# Side-chain swaps in a minibinder against a helix-turn-helix regulator

The target is a bacterial helix-turn-helix transcriptional regulator.

Target sequence: MKGTHLGEFEELVLLTVGILDGEAYGISVMDEIETHAERKVSISTIHATLYRLESKGFIESYNGEPSATRGGRSKRLYRINMDGQRALEKVRMQRERMWELLPKNAF

Starting binder sequence: SEEELEEILERLEELEAKFQEIYDKTGNEHAETFADIALLVRIILDEEMLEAFEKEVEETIKEVEDEELKELGKELLEAVRELKAQ

Structure prediction before any mutation:
């Protein structure tokens, strides 16, 4: 139970894994974040975050099909599970509730 | 060979422990990056990912000011390159 909160960057990565829908691995997550969130993040930071998300039970890893190229090895792929989806929904609902509390004409 | 791979993986594990100790004592972010990569390359072995990790090690070495940490980073780079050759 403790340590199941999503940090801001963990939320971004978790959402990105969901967006990639079966095609998430370190490089694809990094590229997607750069494209949609305009943030350059190192591959080691992506993977440290993926490790923490898996440890929290929000994503699962599995091996993809081996590359056809000589010496190719399976990619480690990630997928969001039901607990990860619920965690994203919880943060989204919390944010929506707080947005509703803003005074009219706050911006 | 399997023996060569096992030796490389053992060396990477030893490097990870050294980097983790430096991070624990100093908070040096480069040591943390090196520790993370030393762990990850033992788990994620596809060529594309190993190339990405190798590049990050190379770039990180350039930013390190501490001579001892820089030399350990070069040892990590060598081990990653040897792993790629397997």
């Amino acid at each position: 139970m403790k340590g199941t909160h999503l940090g801001e960057f963990e939320e971004l990565v978790l959402l990105t894994v969901g967006i990639l829908d079966g095609e998430a691995y370190g490089i694809s997550v990094m590229d997607e974040i750069e494209t949609h969130a305009e943030r350059k993040v190192s591959i080691s930071t992506i993977h440290a975050t993926l490790y923490r998300l898996e440890s929290k039970g929000f994503i699962e890893s599995y091996n993809g099909e081996p590359s056809a190229t000589r010496g190719g090895r399976s990619k480690r792929l990630y997928r969001i599970n039901m607990d990860g989806q619920r965690a994203l929904e919880k943060v989204r609902m919390q944010r929506e509730r707080m947005w509703e509390l803003l005074p009219k004409n706050a911006f | 060979s399997e023996e060569e791979l096992e030796e490389i993986l053992e060396r990477l594990e030893e490097l990870e422990a050294k980097f983790q100790e430096i991070y624990d004592k100093t908070g040096n972010e480069h040591a943390e990056t090196f520790a993370d990569i030393a762990l990850l390359v033992r788990i994620i072995l596809d060529e594309e990912m190993l190339e990405a990790f190798e590049k990050e090690v190379e770039e990180t070495i350039k930013e390190v000011e501490d001579e001892e940490l820089k030399e350990l980073g070069k040892e990590l780079l060598e081990a990653v390159r040897e792993l790629k050759a397997q």

Every structure and every change in binding described here comes from computation, not experiment.

## 1. E56→Q

E56, in the binder's third helix, hydrogen-bonds to target S42 and S44, including the S44 backbone. With glutamine in its place, predicted binding is essentially unchanged.

Q56 keeps these bonds and touches target I43, which suggests that hydrogen bonding matters more here than charge. The starting design remains the current lead.

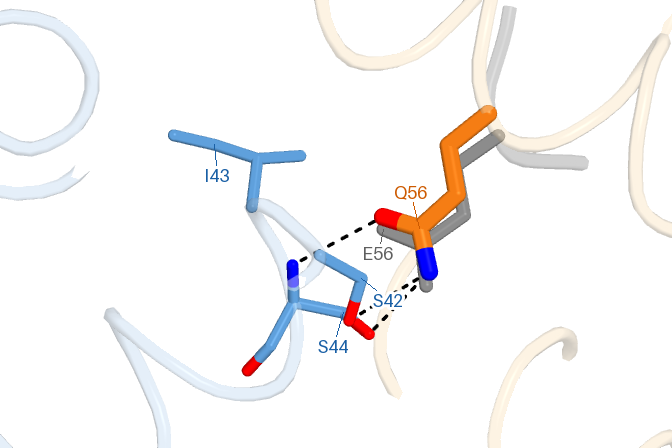
E56→Q beside target S42, I43 and S44, with the old side chain gray, the new one orange and target residues blue. Throughout, dashed lines are the polar contacts of just the one model drawn; the discussion ignores those that don't recur across predictions.

## 2. M49→E

Binder M49, also in the third helix, lies against target Y25, G26, I27, I43 and H47. Swapping it for glutamate is predicted to strengthen binding, and this design becomes the current lead.

E49 still touches Y25 and I27, and adds hydrogen bonds to H47 and the backbone of G26 and I27. Binder F53 also gains contact with target S44. G26 and I27 begin a target helix, where exposed backbone NH groups probably suit a carboxylate better than they suit methionine.

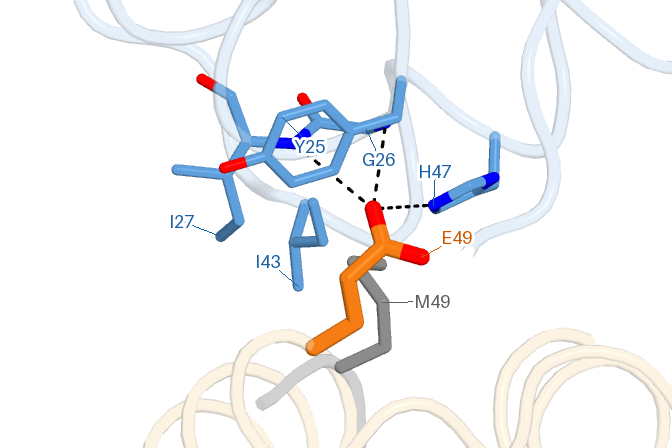
M49→E with target Y25, G26, I27, I43 and H47.

## 3. E56→T

Threonine replaces binder E56, the hydrogen-bonding partner of target S42 and S44. The modelled interface deteriorates sharply, and the swap is dropped.

T56 only grazes target S42, I43 and S44. Its hydroxyl can form hydrogen bonds, but the side chain seems too short to deliver it.

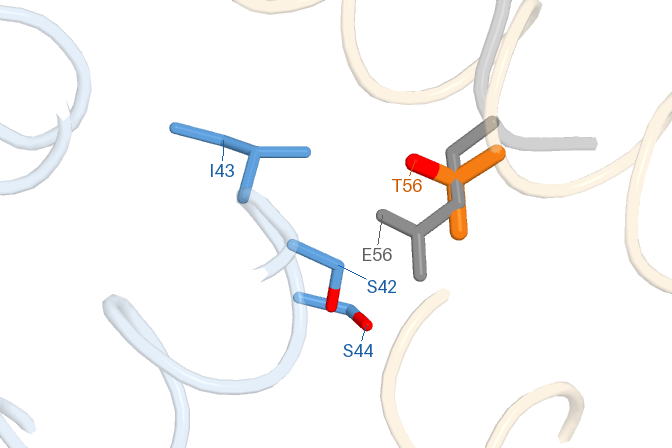
E56→T near target S42, I43 and S44.

## 4. E56→Q

Glutamine again replaces binder E56 opposite target S42 and S44, now with E49 present. The design performs about as well in silico as the current lead, which keeps E56.

Q56 preserves the hydrogen bonds and rests against target S42 and I43. An amide with glutamate's reach appears to be an adequate substitute.

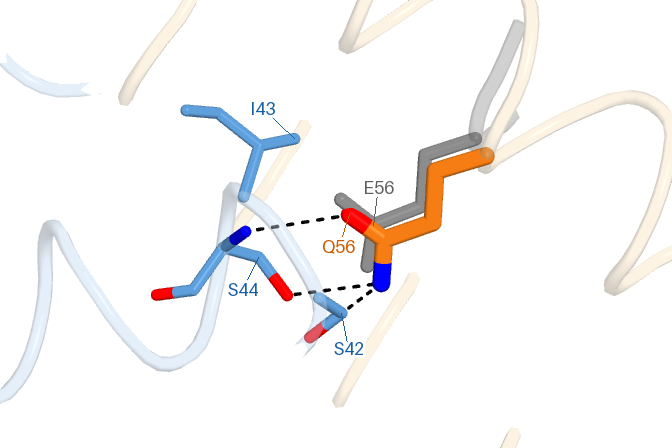
E56→Q with target S42, I43 and S44.

## 5. E49→F

Binder E49 touches target Y25 and I27 and hydrogen-bonds to H47 and the G26 and I27 backbone. Phenylalanine here is predicted to bind far worse, so E49 stays.

No reliable bound arrangement emerges, leaving the new contacts unknown. A rigid, nonpolar ring presumably cannot satisfy the groups that the carboxylate engages.

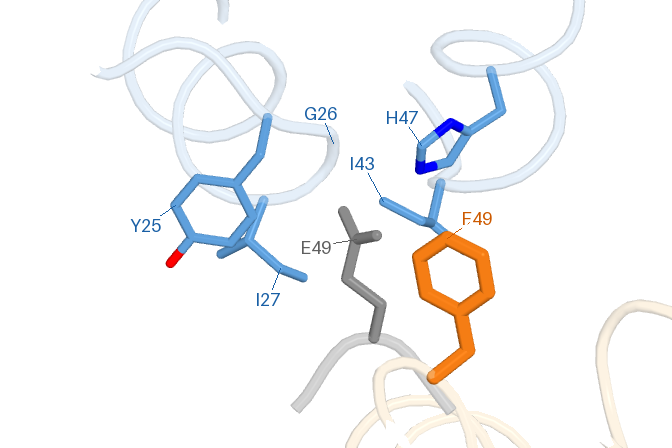
E49→F, laid onto the earlier design's pose, with target Y25, G26, I27, I43 and H47.

## 6. Q86→L

Q86, the binder's C-terminal residue, only brushes target R73. Leucine makes no appreciable difference to predicted binding and is not kept.

L86 has no lasting contact with the target, suggesting that this terminus contributes little. Binder E49 also loses its hydrogen bond to the target G26 backbone, without evident cost.

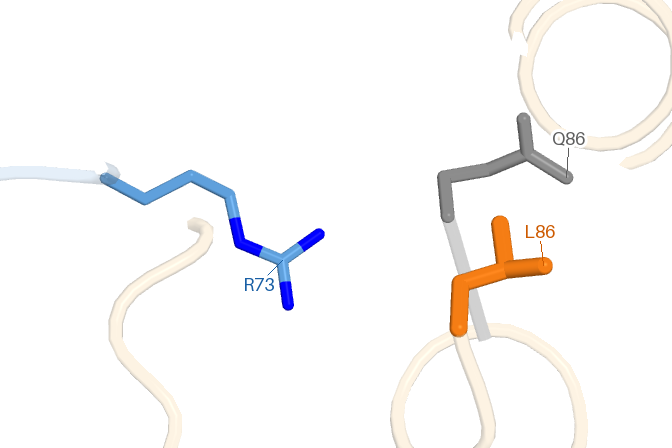
Q86→L beside target R73.

## 7. E47→P

Binder E47 opens the third helix and leans on target R70. With proline there, predicted binding stays about level, and the current lead stands.

P47 contacts target R73 instead. Proline is often tolerated in a helix's first turn, where no backbone NH is needed for helical hydrogen bonding, and that may apply here.

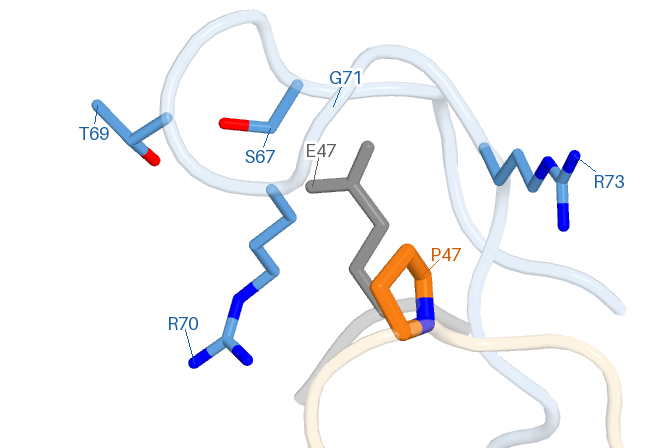
E47→P near target S67, T69, R70, G71 and R73.

## 8. I37→Y

I37, in the binder's second helix, touches target S44. Tyrosine is predicted neither to strengthen nor to weaken binding noticeably, and is not adopted.

Y37 still meets S44. Elsewhere, binder L40 gains contact with target A48, while binder E48 loses its contact and hydrogen bond with target Y25 and its salt bridge to K75. The contacts do not explain why these losses cost so little.

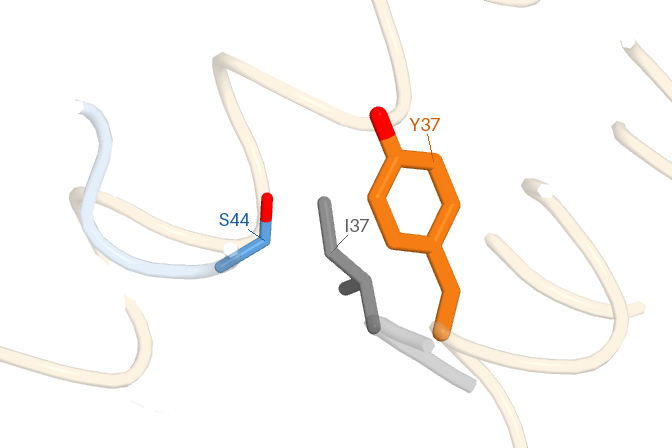
I37→Y beside target S44.

## 9. E56→Y

Tyrosine takes the place of binder E56, which hydrogen-bonds to target S42 and S44. This design underperforms badly in silico and is set aside.

Y56 lies against both serines but bonds to neither. Its ring probably holds the hydroxyl out of position, and contact alone seems insufficient.

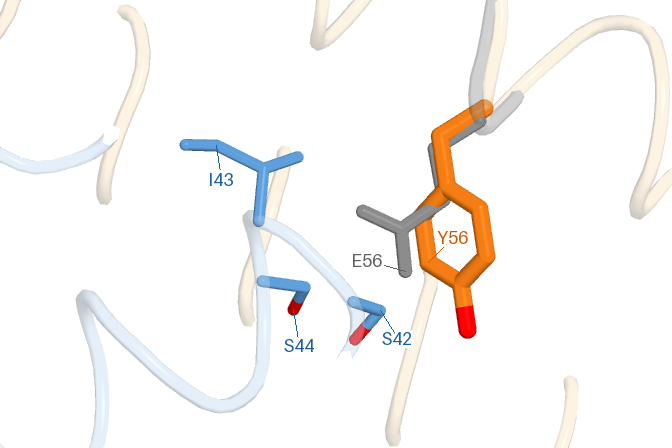
E56→Y with target S42, I43 and S44.

## 10. E48→V

E48, in the binder's third helix, touches target Y25 and I27, hydrogen-bonds to Y25 and forms a salt bridge with K75. Valine is predicted to weaken binding greatly, so E48 is retained.

The complex cannot be modelled with confidence. Valine is short, nonpolar and less favorable in helices. Since design 8 loses E48's polar bonds without clear penalty, reach or helix stability may also matter.

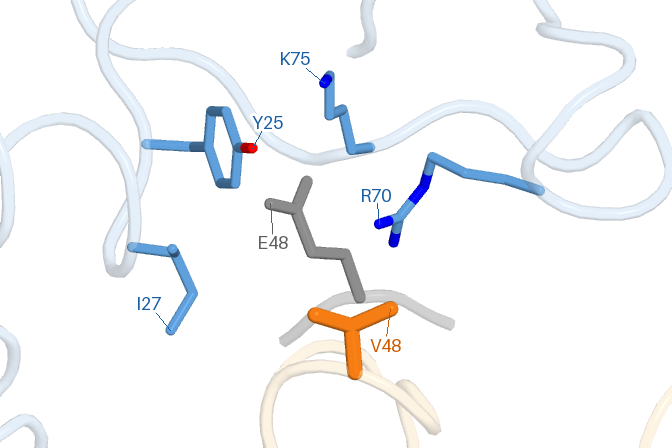
E48→V near target Y25, I27, R70 and K75.

## 11. E56→V

Binder E56, bonded to target S42 and S44, is swapped for valine. Predicted binding is much reduced, and the current lead is unchanged.

V56 scarcely reaches target I43 and S44. Like threonine, it is probably too short, and its side chain offers no hydrogen-bonding group.

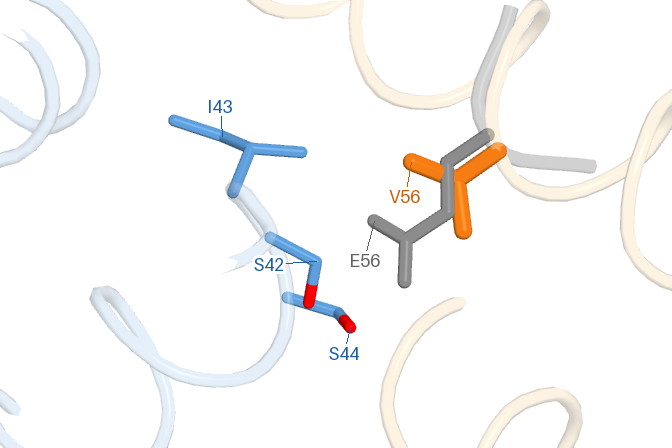
E56→V beside target S42, I43 and S44.

## 12. L40→F

L40, in the binder's second helix, sits against target S44 and H47. With phenylalanine there, the modelled interface improves, and this design, carrying both E49 and F40, becomes the current lead.

F40 contacts target H47, A48 and Y51. Binder I44 also gains contact with target R76, and binder E49 with target G26. The larger ring plausibly covers this partly aromatic helix face more fully than leucine does.

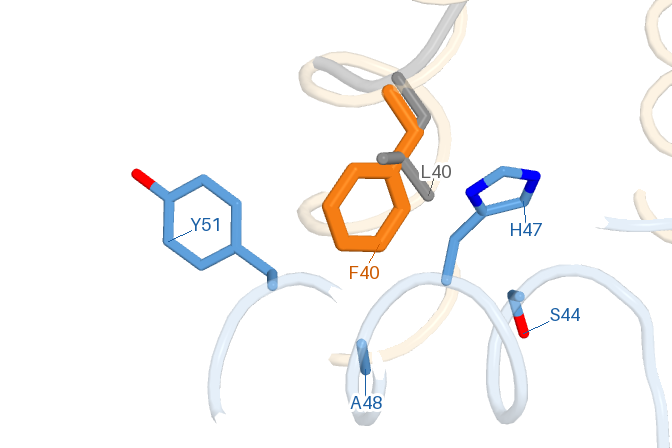
L40→F with target S44, H47, A48 and Y51.

## 13. E49→P

In the current lead, binder E49 nestles against target Y25, G26 and I27, hydrogen-bonding to H47 and the G26 backbone. Proline is predicted to weaken binding severely and is discarded.

P49 makes only marginal contact with H47. Binder I44 loses target R76, and binder D46 loses its salt bridge to target K75. Besides removing the carboxylate, proline may disturb the neighboring binder loop.

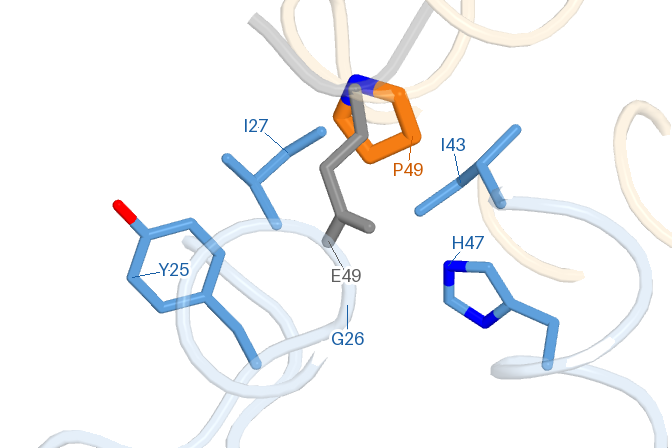
E49→P near target Y25, G26, I27, I43 and H47.

## 14. E49→K

Lysine reverses the charge of binder E49, the partner of target H47 and the G26 backbone. The design is predicted to bind much worse and is not carried forward.

No dependable pose is found. A positive amine would probably be unwelcome at the start of a helix, where backbone NH groups need an acceptor.

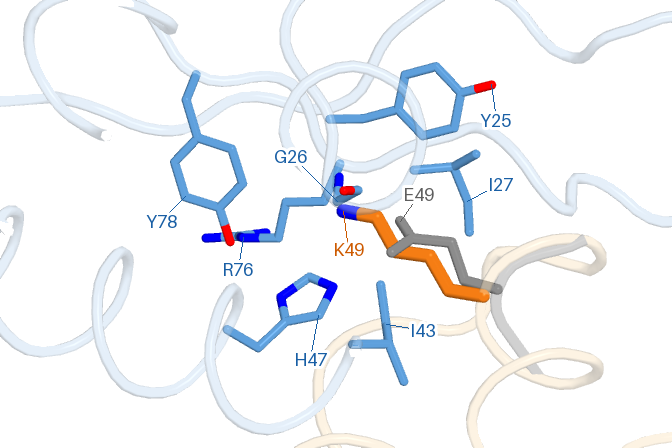
E49→K, laid onto the earlier design's pose, with target residues including Y25, G26, I27 and H47.

## 15. E56→H

Histidine replaces binder E56, which bonds to target S42 and to both the side chain and backbone of S44. The modelled interface deteriorates markedly, so E56 stays.

H56 touches S42 and hydrogen-bonds to S44, but the bonds to S42 and the S44 backbone disappear. Polarity apparently needs the reach and geometry that glutamate and glutamine share.

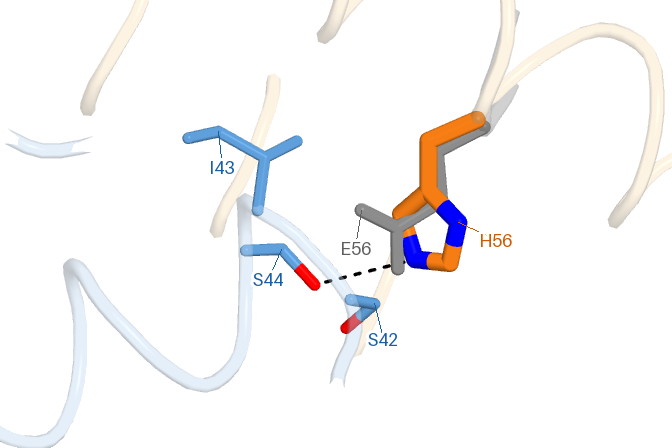
E56→H with target S42, I43 and S44.

## 16. L45→V

L45, in the loop between the binder's second and third helices, lightly touches target R73. Valine leaves predicted binding about the same and is not kept.

V45 merely skims target G72, R73 and S74, so neither side chain seems to contribute much.

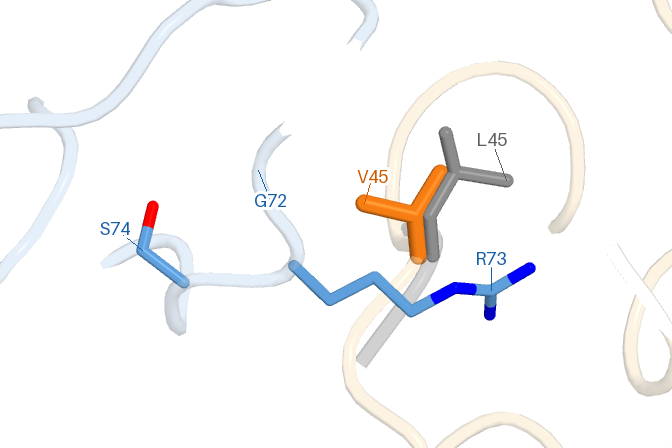
L45→V beside target G72, R73 and S74.

## 17. I43→W

Binder I43, at the end of the second helix, hardly reaches target R76. The tryptophan design roughly matches the current lead in silico, and isoleucine stays.

W43 settles against target Y51 and R76. Why this added contact brings no predicted gain is unclear.

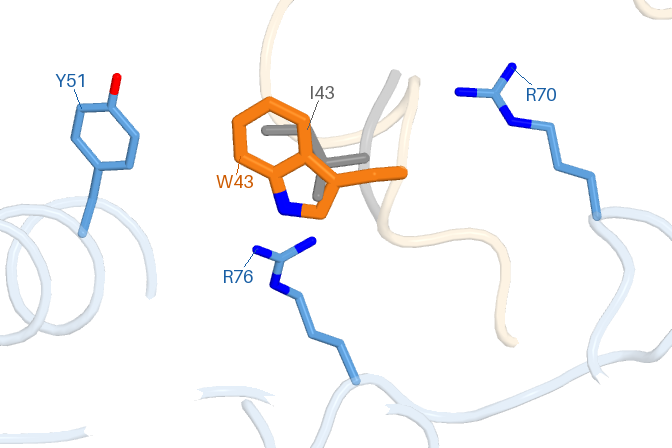
Binder I43→W near target Y51, R70 and R76.

## 18. E49→W

Tryptophan replaces binder E49, which fits against target Y25, G26 and I27 and bonds to H47 and the G26 backbone. Predicted binding is greatly reduced, and the swap is dropped.

The binder's placement is too uncertain to assign contacts. As with phenylalanine, bulk and the missing acceptor oxygens are likely causes.

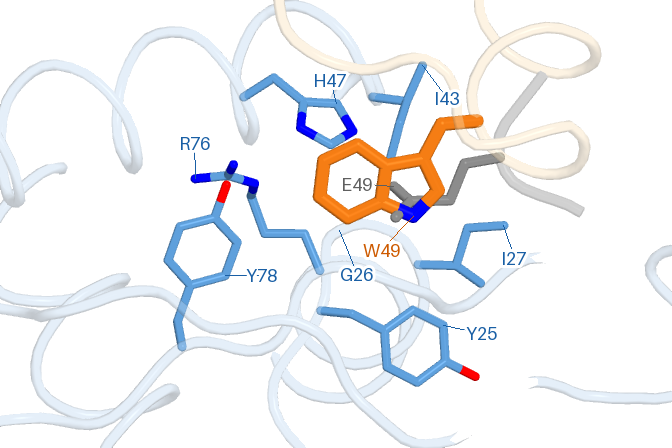
E49→W, laid onto the earlier design's pose, with target residues including Y25, G26, I27 and H47.

## 19. E49→R

Binder E49, hydrogen-bonded to target H47 and the G26 backbone, becomes arginine. This design underperforms the current lead by a wide margin in silico, so E49 remains.

Again, no trustworthy pose emerges. Arginine is a positively charged hydrogen-bond donor, probably a mismatch for a site that appears to prefer a negative acceptor.

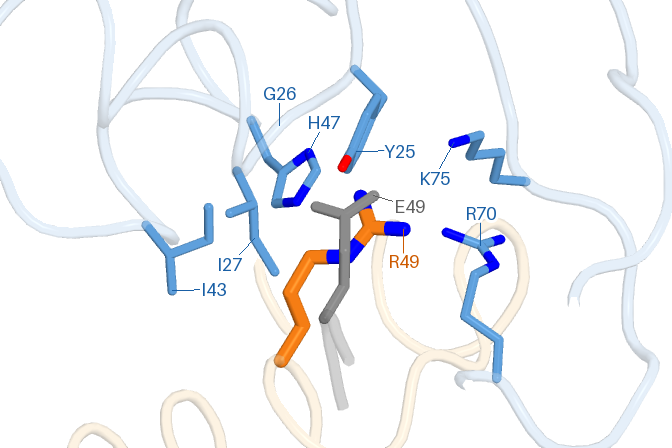
E49→R, laid onto the earlier design's pose, with target residues including Y25, G26, I27 and H47.

## What the target wants from a binder

The best design overall is design 12, which combines M49→E and L40→F. It is predicted to bind far better than the starting design, and its interface is modelled with confidence.

Final binder sequence: SEEELEEILERLEELEAKFQEIYDKTGNEHAETFADIALFVRIILDEEELEAFEKEVEETIKEVEDEELKELGKELLEAVRELKAQ

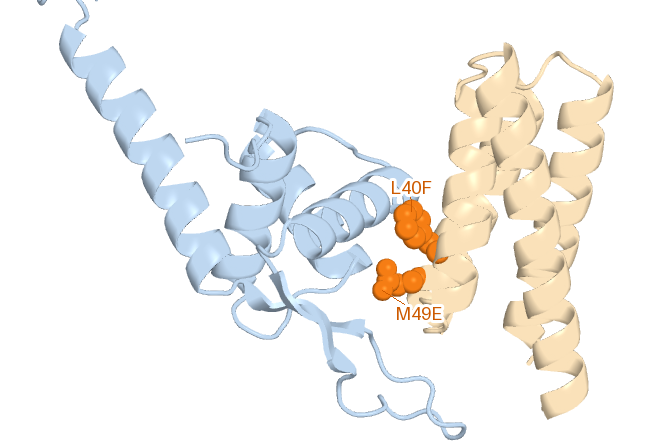
The whole final complex, with the target pale blue, the binder pale orange and the side chains that differ from the start as orange spheres.

The predictions favor long hydrogen-bond acceptors facing the starts of target helices. At binder position 49, glutamate is the best residue tried, engaging target H47 and the G26 backbone. At binder position 56, either glutamate or glutamine serves target S42 and S44. Glutamate is also favored over valine at binder position 48, beside target Y25, I27 and K75.

Alongside these polar anchors, the predictions favor phenylalanine over leucine at binder position 40, against target H47, A48 and Y51. Binder I44, A52 and F53 supply further nonpolar contact, although no swap tests them. The swaps tried at binder positions 37, 43, 45, 47 and 86 make little predicted difference.

The choices to avoid, according to the predictions, are aromatic, positively charged or proline residues at binder position 49, short branched or aromatic side chains at 56, and valine at 48.